Student: The target is a DUF7803 domain-containing protein from Pentapetalae, possibly just one domain of it: MPLDLAKERASQLESETTTLDRRLILASGIEGAEGFRQRWSLHGRLTDTKKRLEALKQGLENRKNKDNITASIKALTTRKWFFW

The starting binder is an antibody Fv: VH: QVQLVQSGAEVKKPGASVKVSCKASGYDIKFYAMHWVRQAPGQGLEWMGTIDPIFRNINYAQKFQGRVSMTRDTSTSTVYMELSSLRYEDTAVYYCARLRIYRHSSDSDDDDDNFDYWGQGTLVTVSS VL: QSVLTQPASVSGSPGQSITISCTGTSSDVGAHDFLSWYQQHPGKAPKLMIYEASKRASGVSSRFSGSKSGNTASLTISGLQAEDEADYYCFSFASNNTFVFGGGTKLTVL

The two are predicted to dock like this:
Amino acid sequence: MPLDLAKERASQLESETTTLDRRLILASGIEGAEGFRQRWSLHGRLTDTKKRLEALKQGLENRKNKDNITASIKALTTRKWFFW
Amino acid sequence: QVQLVQSGAEVKKPGASVKVSCKASGYDIKFYAMHWVRQAPGQGLEWMGTIDPIFRNINYAQKFQGRVSMTRDTSTSTVYMELSSLRYEDTAVYYCARLRIYRHSSDSDDDDDNFDYWGQGTLVTVSS
Amino acid sequence: QSVLTQPASVSGSPGQSITISCTGTSSDVGAHDFLSWYQQHPGKAPKLMIYEASKRASGVSSRFSGSKSGNTASLTISGLQAEDEADYYCFSFASNNTFVFGGGTKLTVL
Repeated sequence: MPLDLAKERASQLESETTTLDRRLILASGIEGAEGFRQRWSLHGRLTDTKKRLEALKQGLENRKNKDNITASIKALTTRKWFFW
Repeated sequence: QVQLVQSGAEVKKPGASVKVSCKASGYDIKFYAMHWVRQAPGQGLEWMGTIDPIFRNINYAQKFQGRVSMTRDTSTSTVYMELSSLRYEDTAVYYCARLRIYRHSSDSDDDDDNFDYWGQGTLVTVSS
Repeated sequence: QSVLTQPASVSGSPGQSITISCTGTSSDVGAHDFLSWYQQHPGKAPKLMIYEASKRASGVSSRFSGSKSGNTASLTISGLQAEDEADYYCFSFASNNTFVFGGGTKLTVL
């Protein structure tokens, strides 16, 4: 996944998490079986969204660390480049 | 493979506190609730409470409200239960468990979705 | 306080079927399907048998089935075997993110 798309996807997942959290608060005010079903559905969706966001953030941090190492090697070796 | 490994047996005097640890491996505790359940000798199972990172809440059974505290340390993948003002009737085996009952992933890639995972239990004896 | 009522004991002979009941209220057992059944042999942690009232947990024999009608959930064990002798608990989501175990049922295989 290109870096720009990864950053945009992370932003979308963060927005989705905020929306789901708000819906969960509203669902906690609904009594009976319907409120229970909504809270359970939101719990599952929040779990999945948070897992995806964490994985994507870790991937972005790994790319950043790799870029920093490459820049350090480049500075030491005066224009030599690592190929991926 | 998910494992829950609890701290060892403890002997406490009435009025003391006990803190039981539950170290999780094989999954990330940031995404799953942990329940604590106890069982006094010869008695049934008793739910004590849940720490739920998705709902971002901690709920205790009314019986333990004010005496129990559940915490977690994600850096060590460990969940804790502390019970204070111990009485003789608090003598029990204490379990941590990741329960299936309300966790419902919409991601079908979770191979362990239809399992519970239980710690081995920690005997806490309250004795003079 | 939610209470789930189970018979204290049931018994059956090898090869028979038995049913263990778990009675709650319209606010818990009657309100949703998030009810589980656990088997516990002496000295061991509980084992999940049934979740969502009627679904078998992974690796559980088809001799175990769950159902629910009104405010009562039922665990049925067909073709009783000696290893089925254990304690059985229902466990339900109650209210406000709280949970409750039934009192437990001792199954004796005679």

Where do they meet?

Tutor: Everything said here about binding, structures and outcomes alike, comes from computation rather than measurement. Numbering runs sequentially along each chain, and residues not marked heavy or light are the target's.

The site is mostly helical. Light H32, F34 and F93 gather around F36, while light F34 and heavy Y102 touch W40. Heavy D52 hydrogen-bonds to H43, with heavy I54 and F55 alongside. Further on, heavy S105 and S106 hydrogen-bond to D48, and heavy F31 lies across K50, K51 and E54. Salt bridges join heavy K30 to E54 and heavy R56 to D21.

Student: What does light F93P + F99Y do?

Tutor: It is expected to enhance affinity, and becomes the current lead. In CDR-L3, light F93 touches only F36, whereas the proline also reaches W40. Light Y99 meets W40 where the phenylalanine had no steady contact, and heavy I101 joins in, though heavy Y102 leaves H43. Enclosing the large tryptophan ring more fully may be the benefit, but this variant cannot separate the two edits.

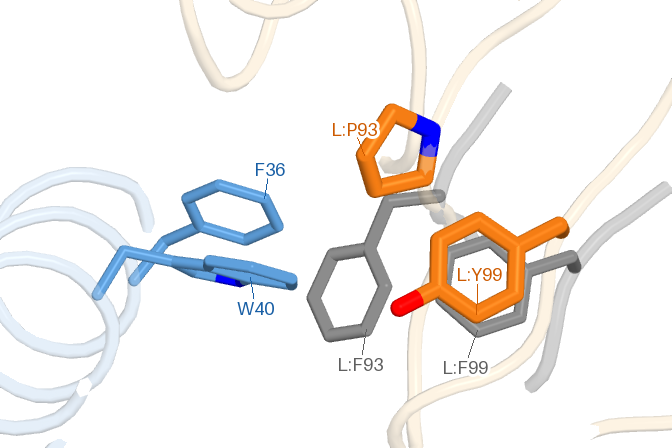
Light F93P + F99Y beside F36 and W40, with old side chains gray, new ones orange and target residues blue. The close-ups each come from a single predicted structure, whose polar contacts are dashed; some don't hold up in repeat predictions, and the text doesn't count them.

Student: And heavy F31D + heavy D52S + light H32L?

Tutor: Predicted affinity decreases sharply, and no reliable binding arrangement emerges. The edits remove heavy F31's ring from K50, K51 and E54, change the hydrogen-bond partner of H43, and replace light H32 beside F36. An aspartate near E54 could also be repelled, but any of the three might be responsible.

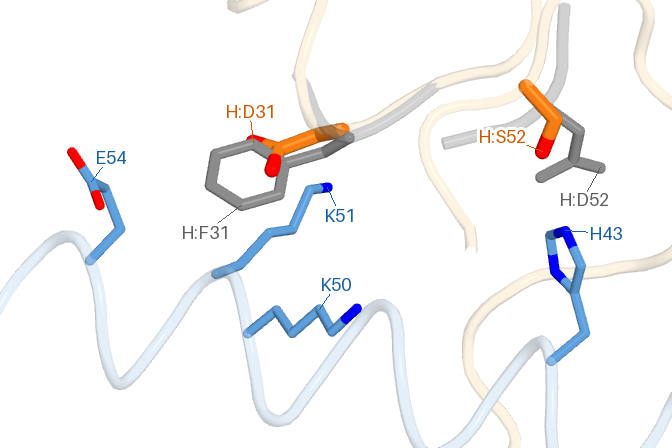
Heavy F31D + D52S near H43, K50, K51 and E54, with the variant laid onto the earlier design's pose.

Student: How about heavy F55R alone?

Tutor: That comes out far behind in the prediction. In the current lead, this CDR-H2 phenylalanine spans L24, R39, W40 and H43; arginine keeps only H43. Heavy I101 also loses W40, and a new salt bridge from heavy R103 to D48 does not compensate. A positive charge probably suits this partly hydrophobic patch poorly, especially near R39.

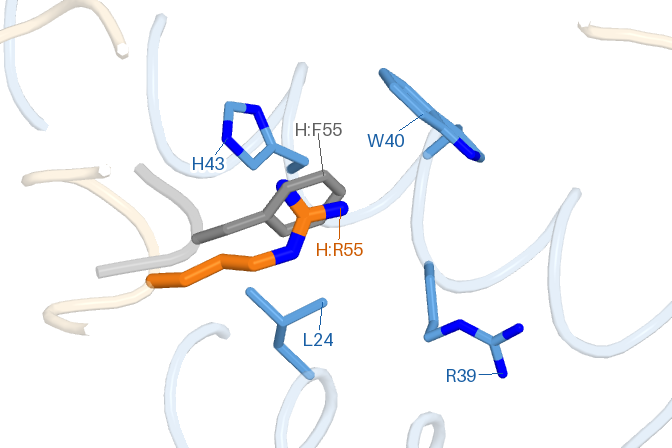
Heavy F55R with L24, R39, W40 and H43.

Student: What if light P93F restores the original residue?

Tutor: The reversal is expected to reduce affinity. Phenylalanine reaches both F36 and W40, as proline does, but heavy I101 and light Y99 lose W40, and heavy H104 loses G44. So proline contributes in its own right, perhaps because its compact, rigid ring lets its neighbors settle against the helix.

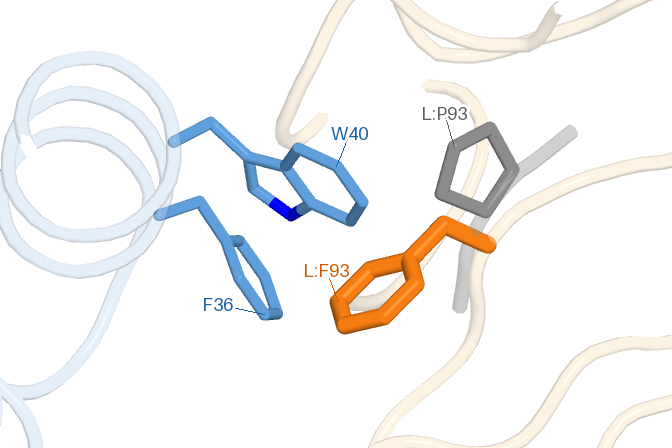
Light P93F with F36 and W40.

Student: What about light A31Y, in CDR-L1?

Tutor: Predicted affinity increases, and this is now the current lead. Alanine only grazes A33, while tyrosine covers G32, A33 and F36. Glycine and alanine leave an open surface where a broad ring can lie, so the gain plausibly comes from covering it and the neighboring phenylalanine.

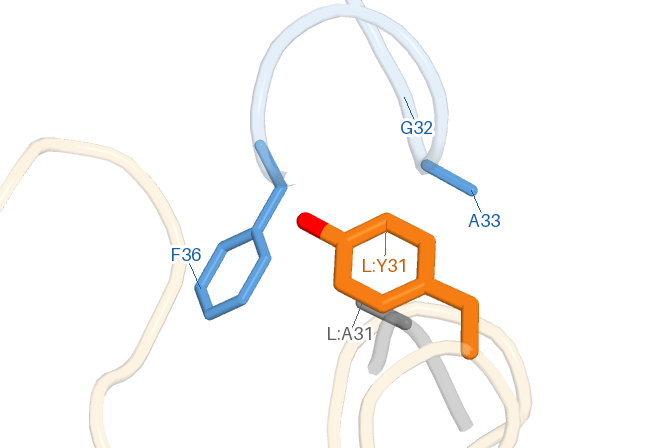
Light A31Y with G32, A33 and F36.

Student: How does heavy F55L + S105Y fare?

Tutor: It falls far behind in the prediction. Leucine holds L24 and H43 but gives up R39 and W40. In CDR-H3, heavy S105 has no steady contact in the current lead, while tyrosine hydrogen-bonds to S41 and rests against G44 and R45. However, heavy I101 loses W40, and heavy Y102 loses its hydrogen bonds to H43 and the G44 backbone. Those central losses may outweigh the gain.

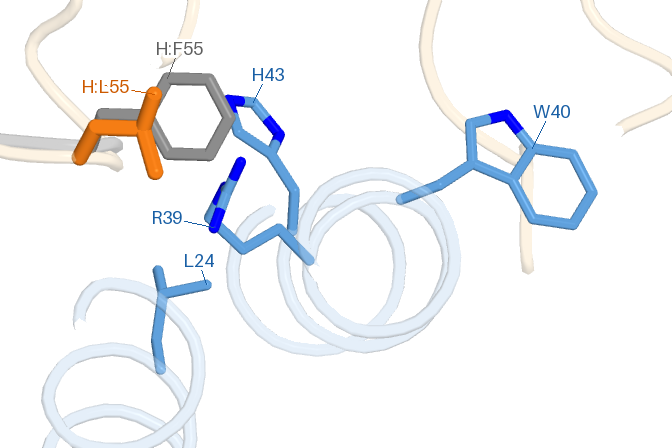
Heavy F55L with L24, R39, W40 and H43.

Student: And heavy Y32A + F55I + H104T?

Tutor: A large decrease in predicted affinity follows. Alanine cannot make heavy Y32's hydrogen bond to K51, isoleucine reaches L24 and H43 but not R39 or W40, and threonine drops heavy H104's contact with G44. Heavy I101 and Y102 also lose contacts, while heavy I54 gains a backbone hydrogen bond to K50. The losses are too widespread to blame on one edit.

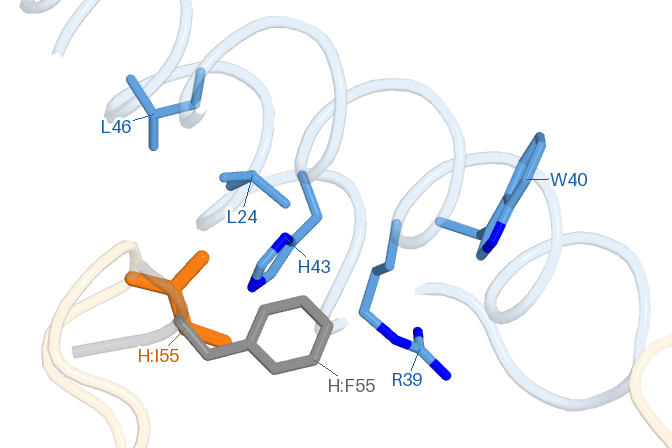
Heavy F55I with L24, R39, W40, H43 and L46.

Student: Suppose heavy F55L + heavy S105Y + light Y99F?

Tutor: Predicted affinity decreases, though less steeply than with the heavy pair alone. The binder shifts position, and light F99 meets F36 where the tyrosine met W40. Heavy L55 again keeps only L24 and H43, while heavy Y105 hydrogen-bonds to S41 and extends to D48. Heavy I101 trades its packing against W40 for a backbone hydrogen bond, which may partly offset heavy Y102's lost hydrogen bonds.

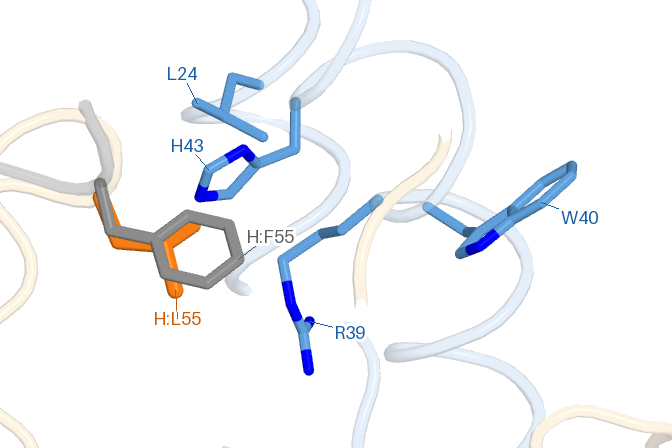
Heavy F55L with L24, R39, W40 and H43.

Student: What happens with heavy Y102L + heavy D113E + light P93I?

Tutor: This is expected to reduce affinity greatly, and the binder finds no dependable placement. In the current lead, heavy Y102 lies against W40, H43 and G44 and makes hydrogen bonds that a leucine side chain cannot. Heavy D113 forms a salt bridge with K51, and light P93 touches F36 and W40. Losing the tyrosine is a plausible cause, but so is losing the proline.

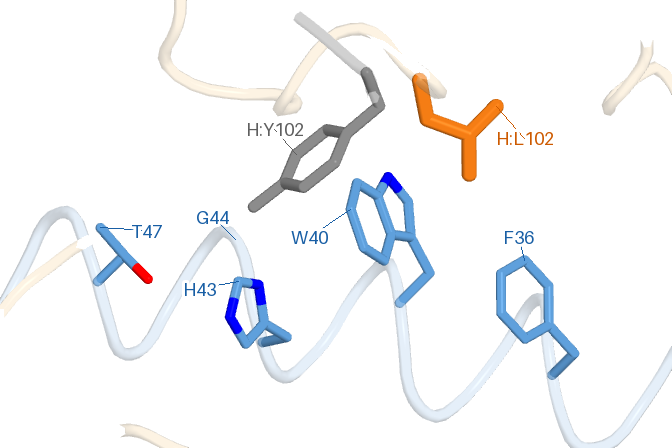
Heavy Y102L with F36, W40, H43, G44 and T47.

Student: And heavy D52Q + heavy I101K + light Y31V?

Tutor: It too comes out far behind, with no trustworthy complex predicted. The edits alter the hydrogen-bond partner of H43, put a charge where heavy I101 meets W40, and remove the ring covering G32, A33 and F36. Each could hurt, and their effects cannot be separated.

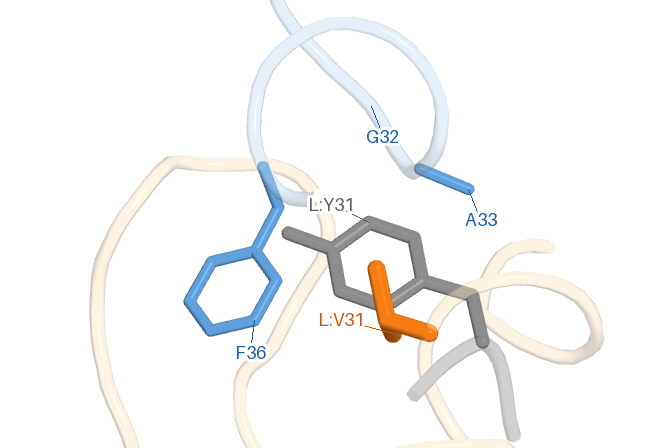
Light Y31V with G32, A33 and F36.

Student: What about heavy F55L + heavy S105Y + light H32M?

Tutor: This variant comes out ahead in the prediction and becomes the current lead. The binder shifts. Heavy L55 keeps L24 and H43, and heavy Y105 hydrogen-bonds to both the side chain and backbone of S41 while lying along G44, R45 and D48. Heavy I101 swaps packing for a backbone hydrogen bond to W40. Heavy Y102 loses its hydrogen bonds but gains R39, and heavy D52 closes against H43.

Light H32M is all that distinguishes this from the heavy pair alone, so it makes the difference in that setting. Yet methionine has no steady contact, whereas the histidine touched F36. Perhaps removing that ring lets the binder reseat itself.

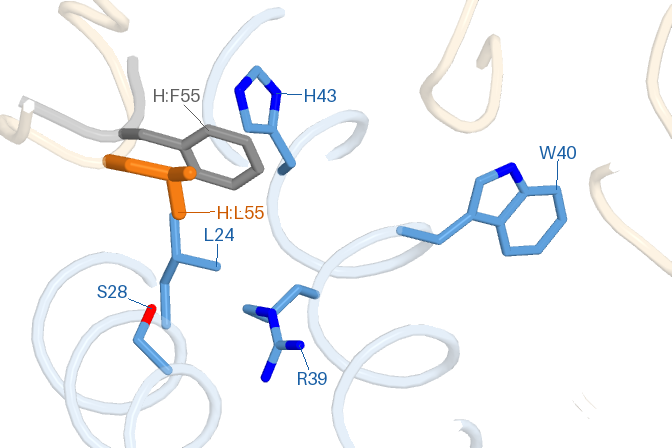
Heavy F55L with L24, S28, R39, W40 and H43.

Student: What does light Y99F do by itself?

Tutor: Predicted affinity is essentially unchanged, so the current lead stays. Light Y99 now sits against F36, and phenylalanine does the same, although heavy R103 loses a hydrogen bond to S41. In this arrangement the hydroxyl appears dispensable.

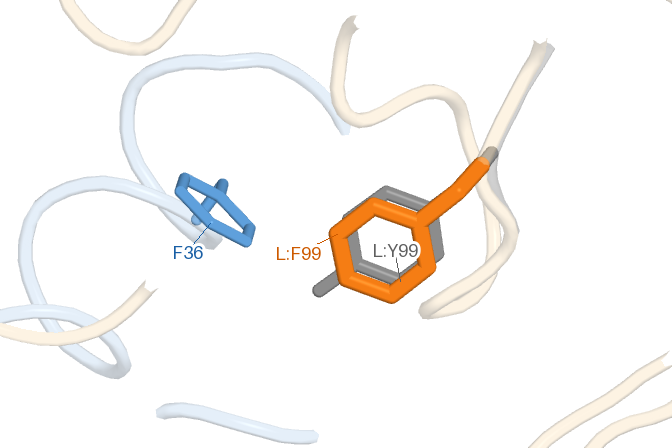
Light Y99F with F36.

Student: How about heavy I54T + light Y31D + light N96R?

Tutor: Predicted affinity decreases steeply, and the binder's placement becomes uncertain. Threonine is smaller and more polar than the isoleucine touching H43, L46 and T47. Aspartate replaces a tyrosine that covers G32, A33 and F36 and hydrogen-bonds to the G32 backbone. Light N96 only brushes E31, so arginine might offer a charge pair, but any such benefit is not evident.

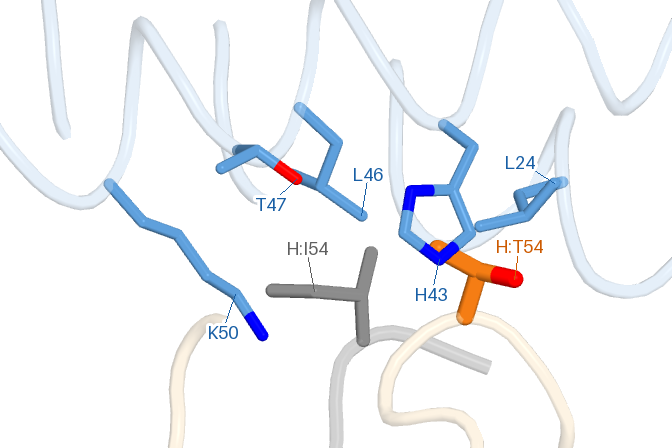
Heavy I54T near L24, H43, L46, T47 and K50, with the variant laid onto the earlier design's pose.

Student: And heavy N114L + light Y99F?

Tutor: The pair is expected to reduce affinity. Neither residue at heavy 114 steadily touches the target, and light F99 retains F36. Elsewhere, heavy D52 loses its packing against H43, heavy Y102 loses R39, and heavy R103 loses a backbone hydrogen bond with W40. Since light Y99F alone is neutral, heavy N114L seems to matter here, perhaps through the shape of CDR-H3.

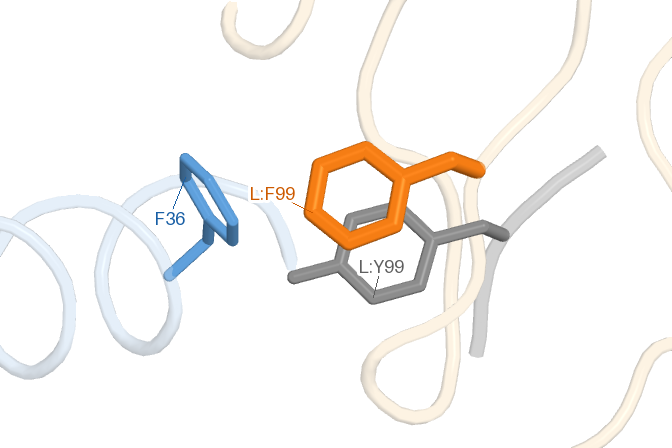
Light Y99F with F36.

Student: What of heavy I54L?

Tutor: It comes out about level in the prediction and is not carried forward. Leucine keeps isoleucine's contacts with H43, L46 and T47 and adds K50, while heavy R56 gains I25. Either hydrophobic shape seems to fit, and the extra contacts bring no clear advantage.

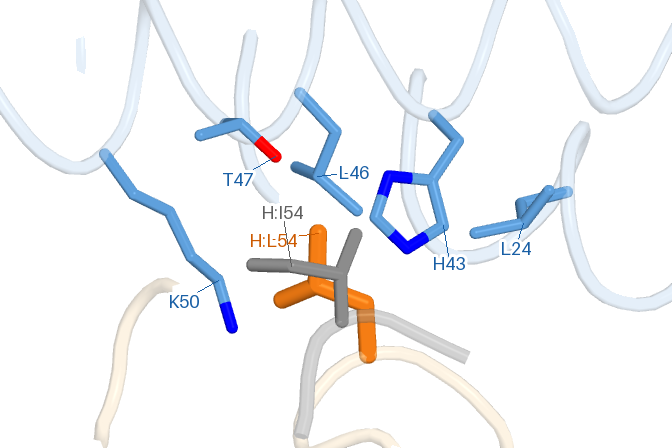
Heavy I54L with L24, H43, L46, T47 and K50.

Student: And heavy H104S + N114L?

Tutor: Predicted affinity holds about steady, leaving the current lead in place. Neither position has a lasting target contact before or after. Heavy N114L is therefore not always costly, and its own contacts do not explain why its partner edit matters.

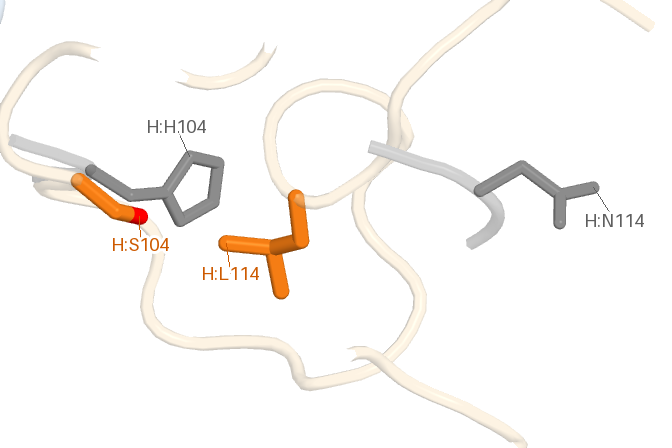
Heavy H104S + N114L, with no target residue close enough to be drawn.

Student: What about heavy I54A + heavy Y102F + light F34D?

Tutor: That is expected to reduce affinity sharply, with no convincing docked arrangement. Alanine shortens the side chain facing H43, L46 and T47. Phenylalanine preserves the ring that heavy Y102 sets against F36, R39, W40 and H43, while aspartate replaces light F34's ring beside F36, R37 and W40. A charge against those aromatics looks the most disruptive, though no variant isolates it.

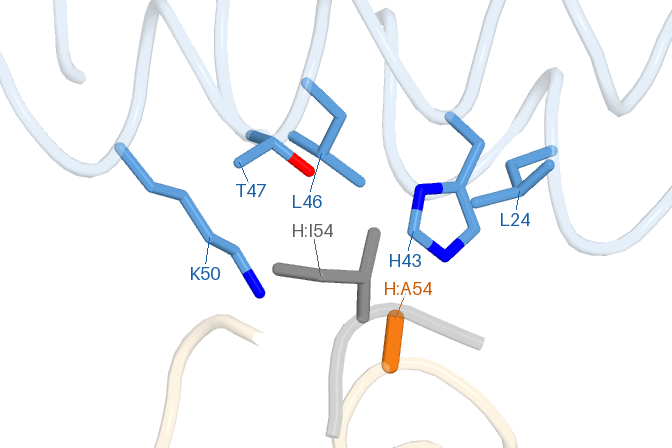
Heavy I54A near L24, H43, L46, T47 and K50, with the variant laid onto the earlier design's pose.

Student: And heavy H104S alone?

Tutor: No appreciable change in affinity is expected, so the current lead remains. In this arrangement neither histidine nor serine holds the target, which probably explains the tolerance.

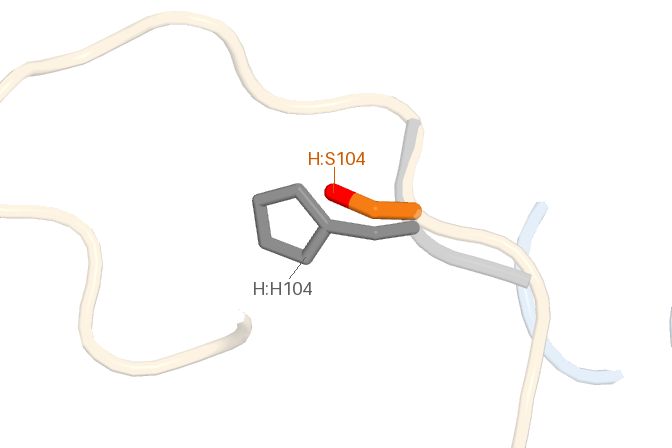
Heavy H104S, with no target residue close enough to be drawn.

Student: Which design is best overall?

Tutor: The one carrying heavy F55L + S105Y and light A31Y + H32M + F93P + F99Y. It comes out far ahead of the start, with a confidently predicted interface.

Its sequences are: VH: QVQLVQSGAEVKKPGASVKVSCKASGYDIKFYAMHWVRQAPGQGLEWMGTIDPILRNINYAQKFQGRVSMTRDTSTSTVYMELSSLRYEDTAVYYCARLRIYRHYSDSDDDDDNFDYWGQGTLVTVSS VL: QSVLTQPASVSGSPGQSITISCTGTSSDVGYMDFLSWYQQHPGKAPKLMIYEASKRASGVSSRFSGSKSGNTASLTISGLQAEDEADYYCFSPASNNTYVFGGGTKLTVL

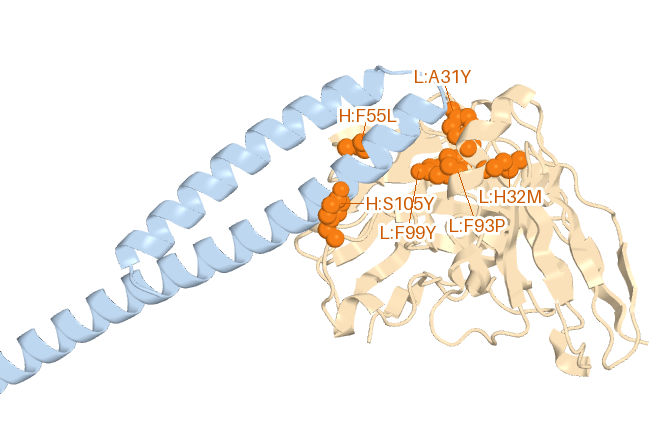
The whole final complex, with the target pale blue, the binder pale orange and side chains that differ from the start as orange spheres.

Student: So what does this target want from a binder?

Tutor: The predictions favor enclosing F36 and W40 with rings: tyrosine at light 31, proline at light 93, and tyrosine or phenylalanine at light 99, alongside the retained light F34 and heavy Y102. Around L24, H43 and L46, they favor hydrophobic residues, with isoleucine or leucine at heavy 54. Leucine at heavy 55 and tyrosine at heavy 105, which reaches S41, come out ahead only together with light M32.

Polar contacts complete the modelled interface, though none is tested alone: heavy D52 with H43, heavy Y32 with K51, the CDR-H3 backbone with W40, and salt bridges from heavy K30 to E54, heavy R56 to D21 and light D33 to R37.

The predictions argue against arginine at heavy 55 and phenylalanine at light 93. Less directly, they discourage combining edits that shrink or charge the side chains covering the target's hydrophobic surface.